# Nanobody mutations at the surface of an anti-sigma factor antagonist

A phenylalanine on a loop marks the binding site on the target, an anti-sigma factor antagonist from Actinomycetes. Much of the remaining site is helical, with small polar residues set among aliphatic ones.

Target sequence: MSDPDPDPVLTVTAERHPAGPTLITLSGELDFATVADLHDVIADTQFTAVGVVIDLTGVLYCDSAGITELVTASQQARKAGSPLVLAGLSDNLRRVFGIAGLHAIFSSYPTVDLAVGSL

Starting nanobody sequence: ELQLVESGGGLVQAGGSLTVSCAASGDLSSAIIVGWSRQAPGKERELVAEIVGKDDARYADTVKGRFTISRDNAKNTLYLQMNSLKPEDTAMYYCAALQIDEDGNPSLHWGQGTQVTVSG

Here is the predicted structure of the unmutated complex.
């Protein structure tokens, strides 16, 4: 098998978790070049009181454009009365989020199971 | 409103050095992330360097060891010192700053860009 279009730089999927929340899963690089893919999935997501988990386990790189989209999604969720939590921040991204003061905006959990459980 | 204006671009020979500057109209020190991105013709805009918080600089692998990002809070100015320039560094260089207000609303500010062209 020869893949003429190698793996996309960012993969974004959304599905309903069996426990109820929407689970949005990212894998790859979340940056200026790829953030539109996340934006499109967020735009199709219904924010309800049950909540949303954004799984960042597969995200190794995130620049300021990516962070802006995540903060924007959090504000959209808040306005809709929907909790939004993060799962699986890498050590590097957790350090960046800490230095940038983003813990005031985001609740984050080491795993999807823990994030879902918080809702 | 924070406005960003880049300057210092120009034509430079391969192996040379150039510093680009980004002057801010508002308090740049309040931004949680400041940085530089670039866009070469026909390519996507890509991160070059950024400072997270006070002084935590990070760099794209393609520029590590050659480029240095710095900020002068007294002059409200962000710099990118570029050494050992290569033709593949040719791009429009954009300054950016991410602010988050008291209500948690983000705003990502961009400048208009300054062209860097590396010949040879």
């Amino acid at each position: 098998m020869s893949d003429p279009d190698p793996d996309p730089v960012l993969t974004v999927t959304a599905e309903r978790h069996p426990a109820g929340p929407t689970l949005i899963t990212l894998s790859g690089e979340l940056d200026f070049a790829t953030v539109a893919d996340l934006h499109d999935v967020i735009a199709d997501t219904q924010f309800t009181a049950v909540g949303v988990v954004i799984d960042l386990t597969g995200v190794l790189y995130c620049d300021s454009a990516g962070i802006t989209e995540l903060v924007t999604a959090s504000q959209q969720a808040r306005k809709a009365g929907s909790p939004l939590v993060l799962a699986g921040l890498s050590d590097n991204l957790r350090r960046v989020f800490g230095i940038a003061g983003l813990h005031a905006i985001f609740s984050s959990y080491p795993t999807v199971d823990l994030a879902v459980g918080s809702l | 409103e924070l406005q960003l204006v880049e300057s210092g671009g120009g034509l430079v020979q391969a192996g040379g050095s150039l510093t680009v500057s980004c002057a801010a109209s508002g308090d740049l020190s309040s931004a949680i992330i400041v940085g530089w991105s670039r866009q070469a013709p026909g390519k996507e805009r890509e991160l070059v360097a950024e400072i997270v918080g006070k002084d935590d600089a990070r760099y794209a692998d393609t520029v590590k060891g050659r480029f240095t990002i710095s900020r002068d809070n007294a002059k409200n100015t962000l710099y990118l010192q570029m050494n050992s320039l290569k033709p593949e560094d040719t791009a429009m260089y954009y300054c950016a700053a991410l602010q988050i207000d008291e209500d948690g609303n983000p705003s990502l500010h961009w400048g208009q860009g300054t062209q860097v062209t590396v010949s040879g």

Each variant was made from the best design so far, called the parent, and compared with it. All structures and binding outcomes were computational predictions, and none was measured. Mutations always refer to the nanobody, and numbering runs sequentially along each chain rather than following an antibody scheme.

## L98D+P106R

In CDR3, L98 lay against target I67 and T68, and P106 against target T68, V71 and T72. Replacing both with charged residues caused a large predicted loss. The variant could not be placed reliably, perhaps because burying charge on this uncharged patch was costly, although the mutations were not tested separately.

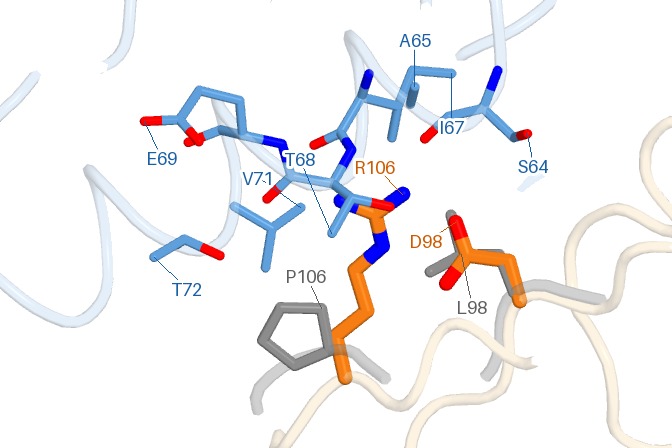
L98D+P106R laid onto the parent's pose near target I67, T68, V71 and T72, with old side chains gray, new ones orange and target residues blue. Dashes in these pictures mark polar contacts in a single prediction; the text counts only contacts that most of the models share.

## R58K

R58 in CDR2 hydrogen-bonded to the backbone of target C62 and touched target V96. With lysine, predicted affinity decreased. The binding geometry became uncertain, suggesting that positive charge alone could not replace arginine's broad, hydrogen-bonding guanidinium group.

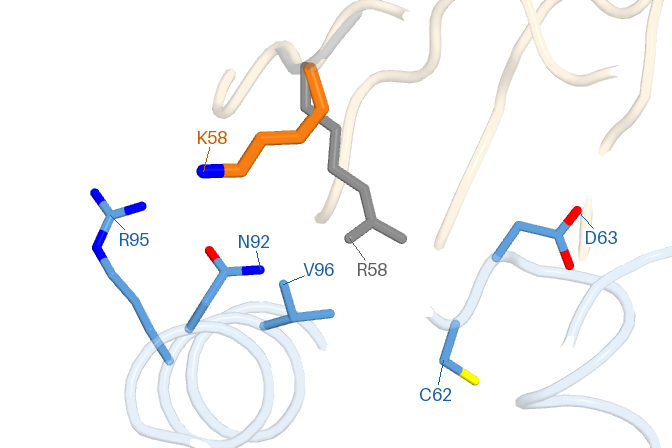
R58K near target C62, D63 and V96.

## L108Q

Glutamine replaced CDR3 residue L108, which rested on target S64 and A65. The variant came out ahead in the prediction and became the parent. Q108 formed hydrogen bonds to target S64 and T68, whose hydroxyls plausibly suited its amide.

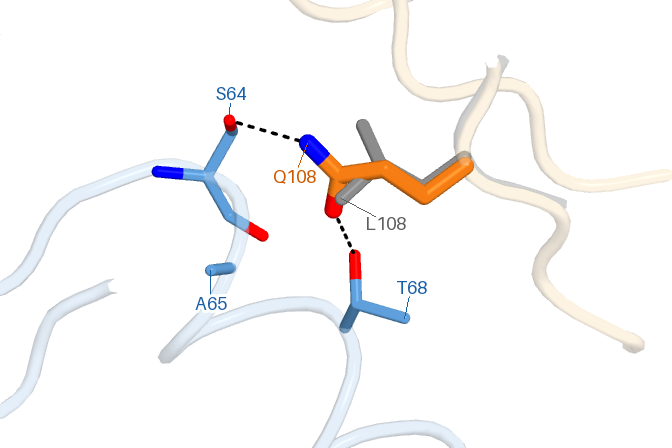
L108Q beside target S64, A65 and T68.

## D56E+P106L

In this parent, CDR2 residue D56 touched target I99, while P106 covered target T68, V71 and T72. Predicted affinity fell sharply with the double mutation. E56 formed a salt bridge to target R95, and nanobody E50 gained a hydrogen bond to target S64. However, L106 missed target T72, nanobody R45 left target F32, and nanobody V52 left target V96 and I99. The added polar contacts apparently could not offset the lost packing.

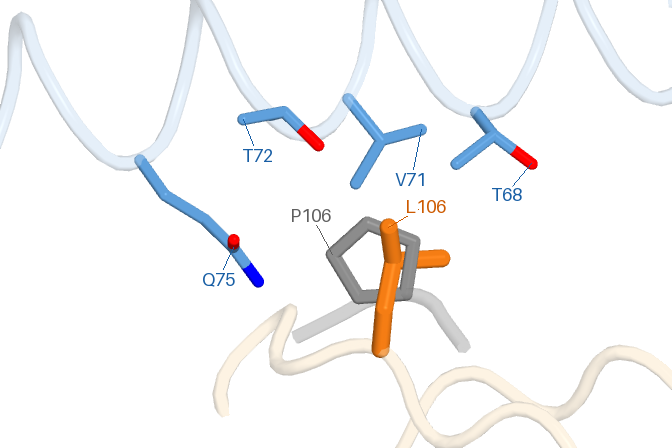
P106L beside target T68, V71, T72 and Q75.

## L98V

L98, now contacting target S64, I67 and T68, was shortened to valine. A large predicted loss followed, and no dependable complex emerged. Valine is also hydrophobic, so leucine's reach and shape probably mattered.

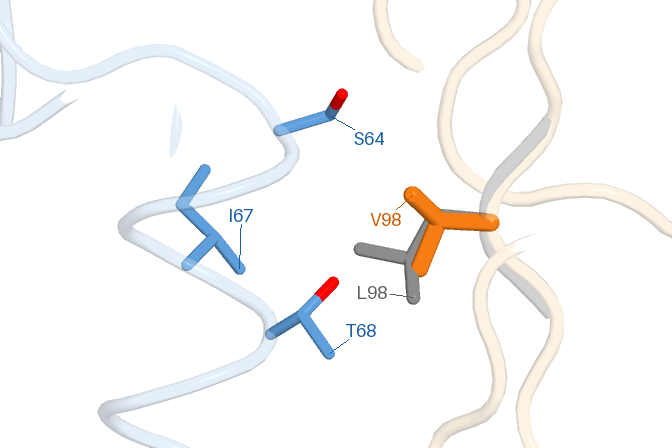
L98V laid onto the parent's pose near target S64, I67 and T68.

## D56Q+I100Y

D56 leaned on target I99, and CDR3 residue I100 sat against target V71 and I105. With glutamine and tyrosine in their places, the variant came out far behind in the prediction. Its placement was unresolved. Tyrosine may have crowded the aliphatic patch, though this pair alone could not establish that.

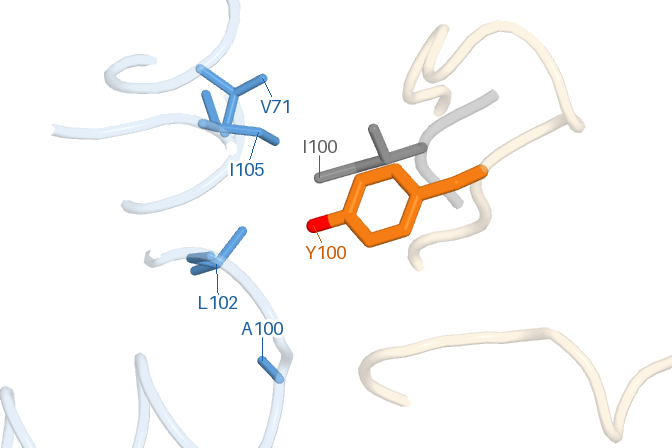
I100Y laid onto the parent's pose near target V71, L102 and I105.

## I33N

Asparagine replaced CDR1 residue I33, which touched target S64. Predicted affinity decreased greatly, and the model settled on no trustworthy arrangement. Despite its polar neighbor, isoleucine may have supplied necessary nonpolar packing or supported the nanobody's loops.

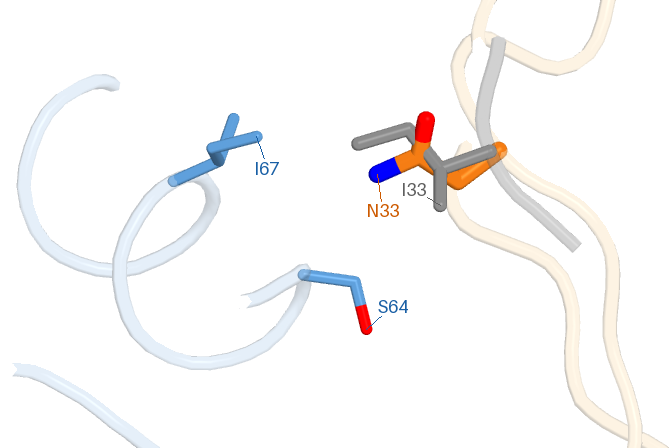
I33N near target S64 and I67.

## D56Q

D56, in contact with target I99, was next changed to glutamine alone. The prediction was essentially unchanged, and the parent was kept. Q56 retained that contact and added a hydrogen bond to target R95 without evident benefit. This pointed to I100Y as the likely cause of the earlier pair's loss.

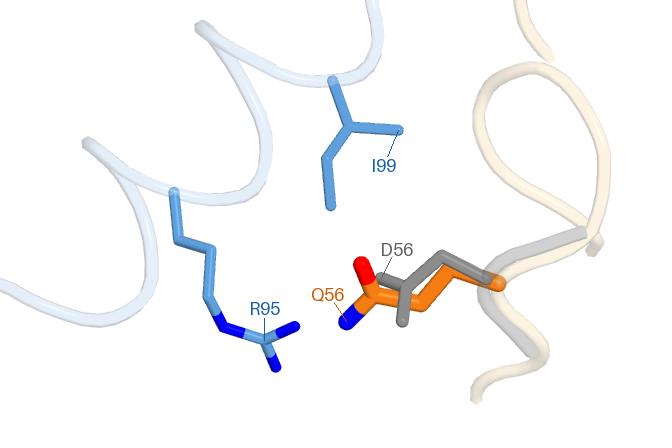
D56Q beside target R95 and I99.

## D56Y+G104F

Aromatic residues replaced D56, which touched target I99, and CDR3 residue G104, whose backbone hydrogen-bonded to target Q75. The pair gave a predicted gain and was carried forward. Y56 lay against target R95 and I99, while F104 kept the backbone bond and reached target A104 and I105. Both rings probably buried more nonpolar surface, but neither could be credited individually.

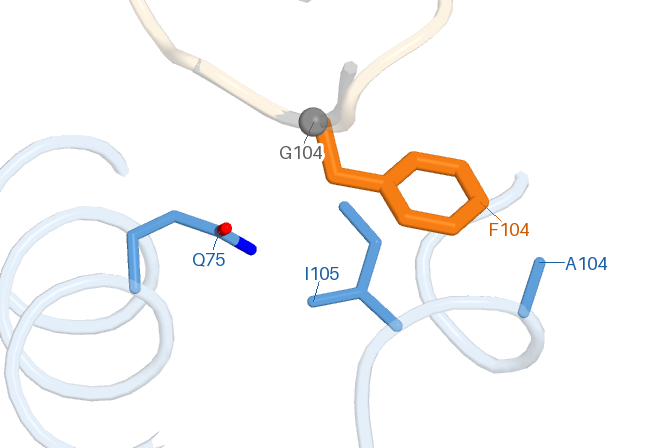
G104F beside target Q75, A104 and I105.

## P106M

P106, still spanning target T68, V71 and T72, was mutated to methionine. The result was a large predicted loss. M106 missed target T72, and nanobody L98, I100 and Q108 lost their interactions with target I67, V71 and T68, respectively. Proline's rigid ring may have organized CDR3, consistent with the losses in the arginine and leucine variants.

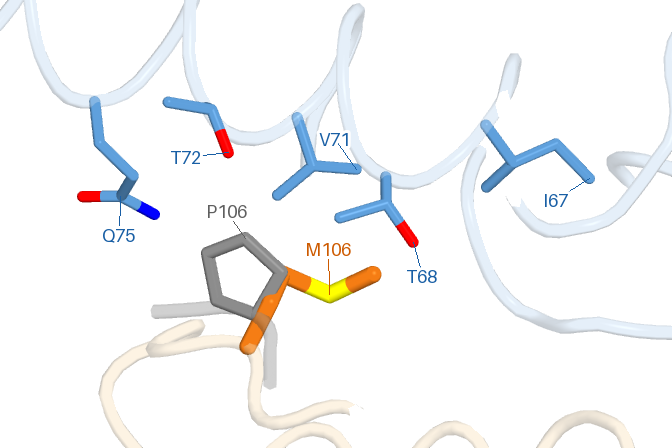
P106M near target I67, T68, V71 and T72.

## F104L

F104 touched target A104 and I105 and bonded through its backbone to target Q75. Leucine left predicted affinity about level and was not adopted. L104 still touched target I105, while the backbone of nanobody D103 took up a bond to target Q75. An aliphatic side chain seemed sufficient here.

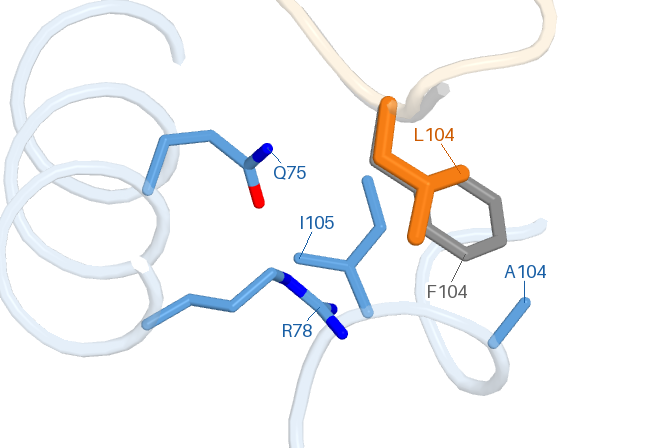
F104L near target Q75, A104 and I105.

## Q108L

Q108, hydrogen-bonded to target S64 and T68, was returned to leucine. Predicted affinity increased, making this variant the parent. L108 fitted against target S64, A65 and T68. The preference had reversed since D56Y+G104F entered, suggesting a dependence on background that the local contacts did not fully explain.

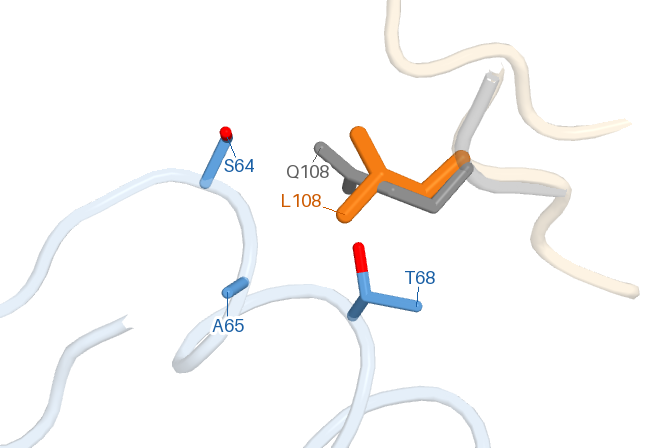
Q108L beside target S64, A65 and T68.

## F104S

Serine replaced F104, which now touched target I105 and retained its backbone bond to target Q75. The variant came out behind in the prediction. S104 still reached target I105, but the bond disappeared, as did a contact between nanobody L47 and target D63. Since leucine had been tolerated, reduced hydrophobic bulk was a plausible cause.

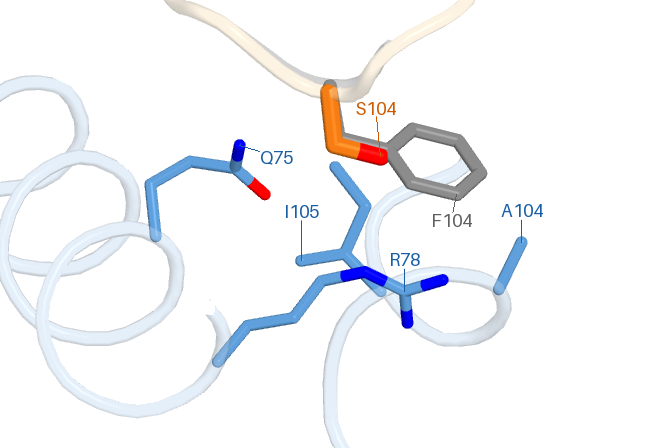
F104S near target Q75, A104 and I105.

## A57L

A57 in CDR2 made no consistent contact with the target. Enlarging it to leucine made little predicted difference, and alanine was kept. L57 likewise engaged nothing steadily, which probably explained the result, although nanobody L47 lost contact with target D63.

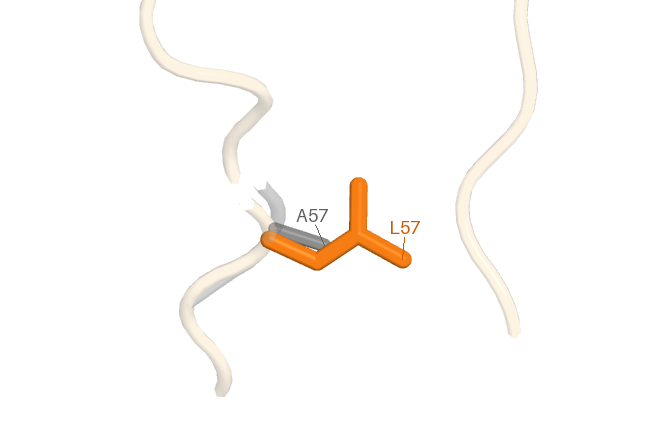
A57L, with no target residue close enough to be drawn.

## L108I

L108, seated against target S64, A65 and T68, was exchanged for its isomer. Predicted affinity dropped steeply. I108 only grazed target T68, and nanobody L47 parted from target D63. Branching next to the backbone likely prevented the fit that leucine achieved.

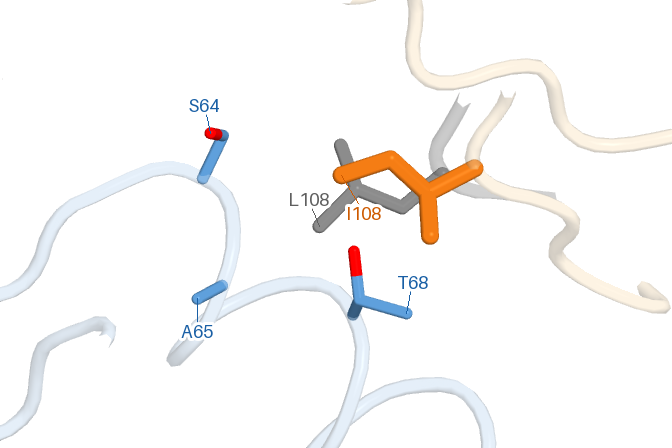
L108I beside target S64, A65 and T68.

## I32V

CDR1 residue I32 only brushed target A100 and L102. Valine produced neither a clear predicted gain nor a loss, so the parent stood. V32 remained marginally in touch with target A100, and nanobody I100 lost contact with target V71. Position 32 appeared peripheral.

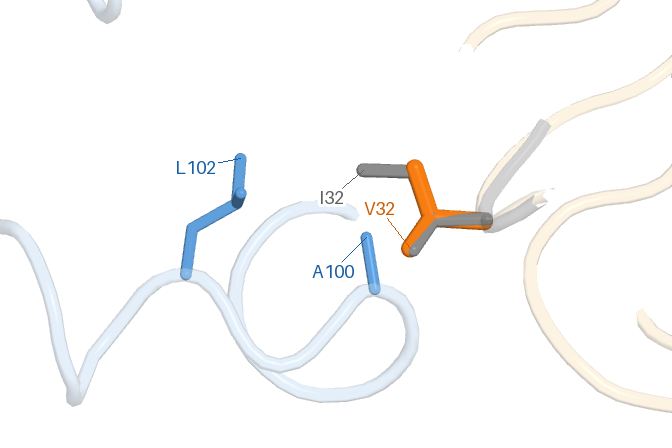
I32V near target A100 and L102.

## V52I+F104Y

V52 in CDR2 nestled against target V96, I99 and A100, while F104 engaged target Q75 and I105. Enlarging both brought a predicted loss. I52 kept the same partners, and Y104 touched target Q75 and I105 without the backbone bond. Nanobody L47 and R58 lost their packing with target D63 and V96, respectively. Either mutation could have shifted the interface.

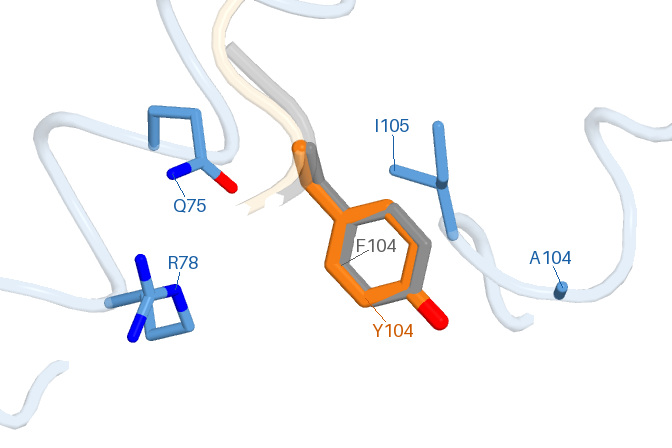
F104Y near target Q75, A104 and I105.

## F104L in the L108 background

Leucine again replaced F104, which contacted target Q75 and I105. The variant again tied with its parent in the prediction and was not retained. L104 kept only the contact with target I105, suggesting that hydrophobic bulk mattered more than the backbone bond.

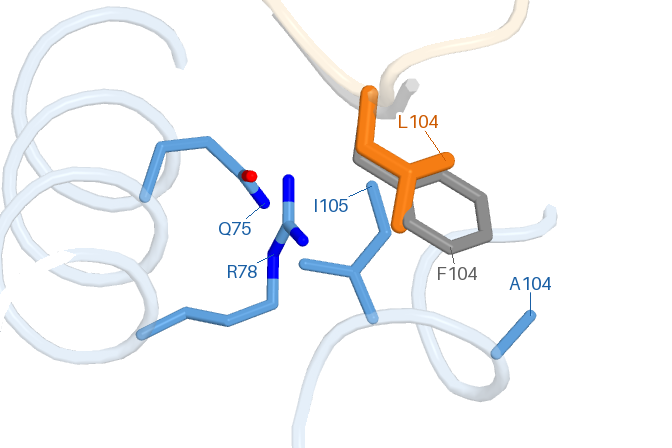
F104L near target Q75, R78, A104 and I105.

## L108V

Valine replaced L108 at its contact with target S64, A65 and T68. This variant fell far behind in the prediction. V108 reached only target T68. Like isoleucine, valine branches at the beta carbon, whereas leucine and glutamine branch farther out and apparently reached target S64 more easily.

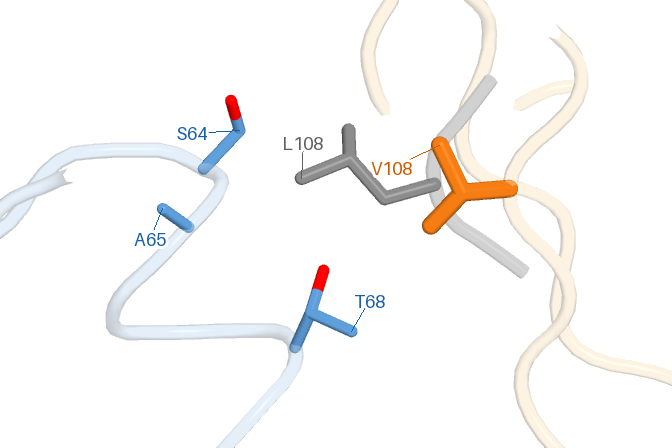
L108V beside target S64, A65 and T68.

## The best design and what the target favors

The best design was the parent established by Q108L. It differed from the start only by D56Y+G104F and showed a large predicted gain over it, with a confidently modelled interface.

Final nanobody sequence: ELQLVESGGGLVQAGGSLTVSCAASGDLSSAIIVGWSRQAPGKERELVAEIVGKDYARYADTVKGRFTISRDNAKNTLYLQMNSLKPEDTAMYYCAALQIDEDFNPSLHWGQGTQVTVSG

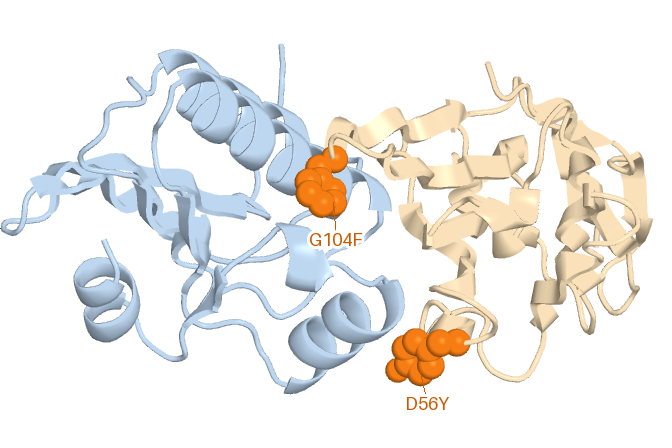
The whole final complex, with the target pale blue, the nanobody pale orange and the side chains from D56Y+G104F as orange spheres.

The predictions favored closely fitted, nonpolar CDR3 side chains along the target helix from S64 to T72: leucine at 98, proline at 106, probably isoleucine at 100 and, in the final background, leucine at 108. Nanobody I33 was preferred over asparagine, and R58, bonded to the backbone of target C62, over lysine. Nanobody V52 covered target V96, I99 and A100. Framework R45 and W110 lay against the target's loop phenylalanine, F32, but were never varied.

Nanobody positions 56 and 104 were more accommodating. The favored combination put tyrosine against target R95 and I99, and phenylalanine or leucine against target I105. The predictions disfavored shortening nanobody L98, replacing P106, beta-branched residues at 108 and serine at 104, and they did not reward extra polar contacts that came with lost packing.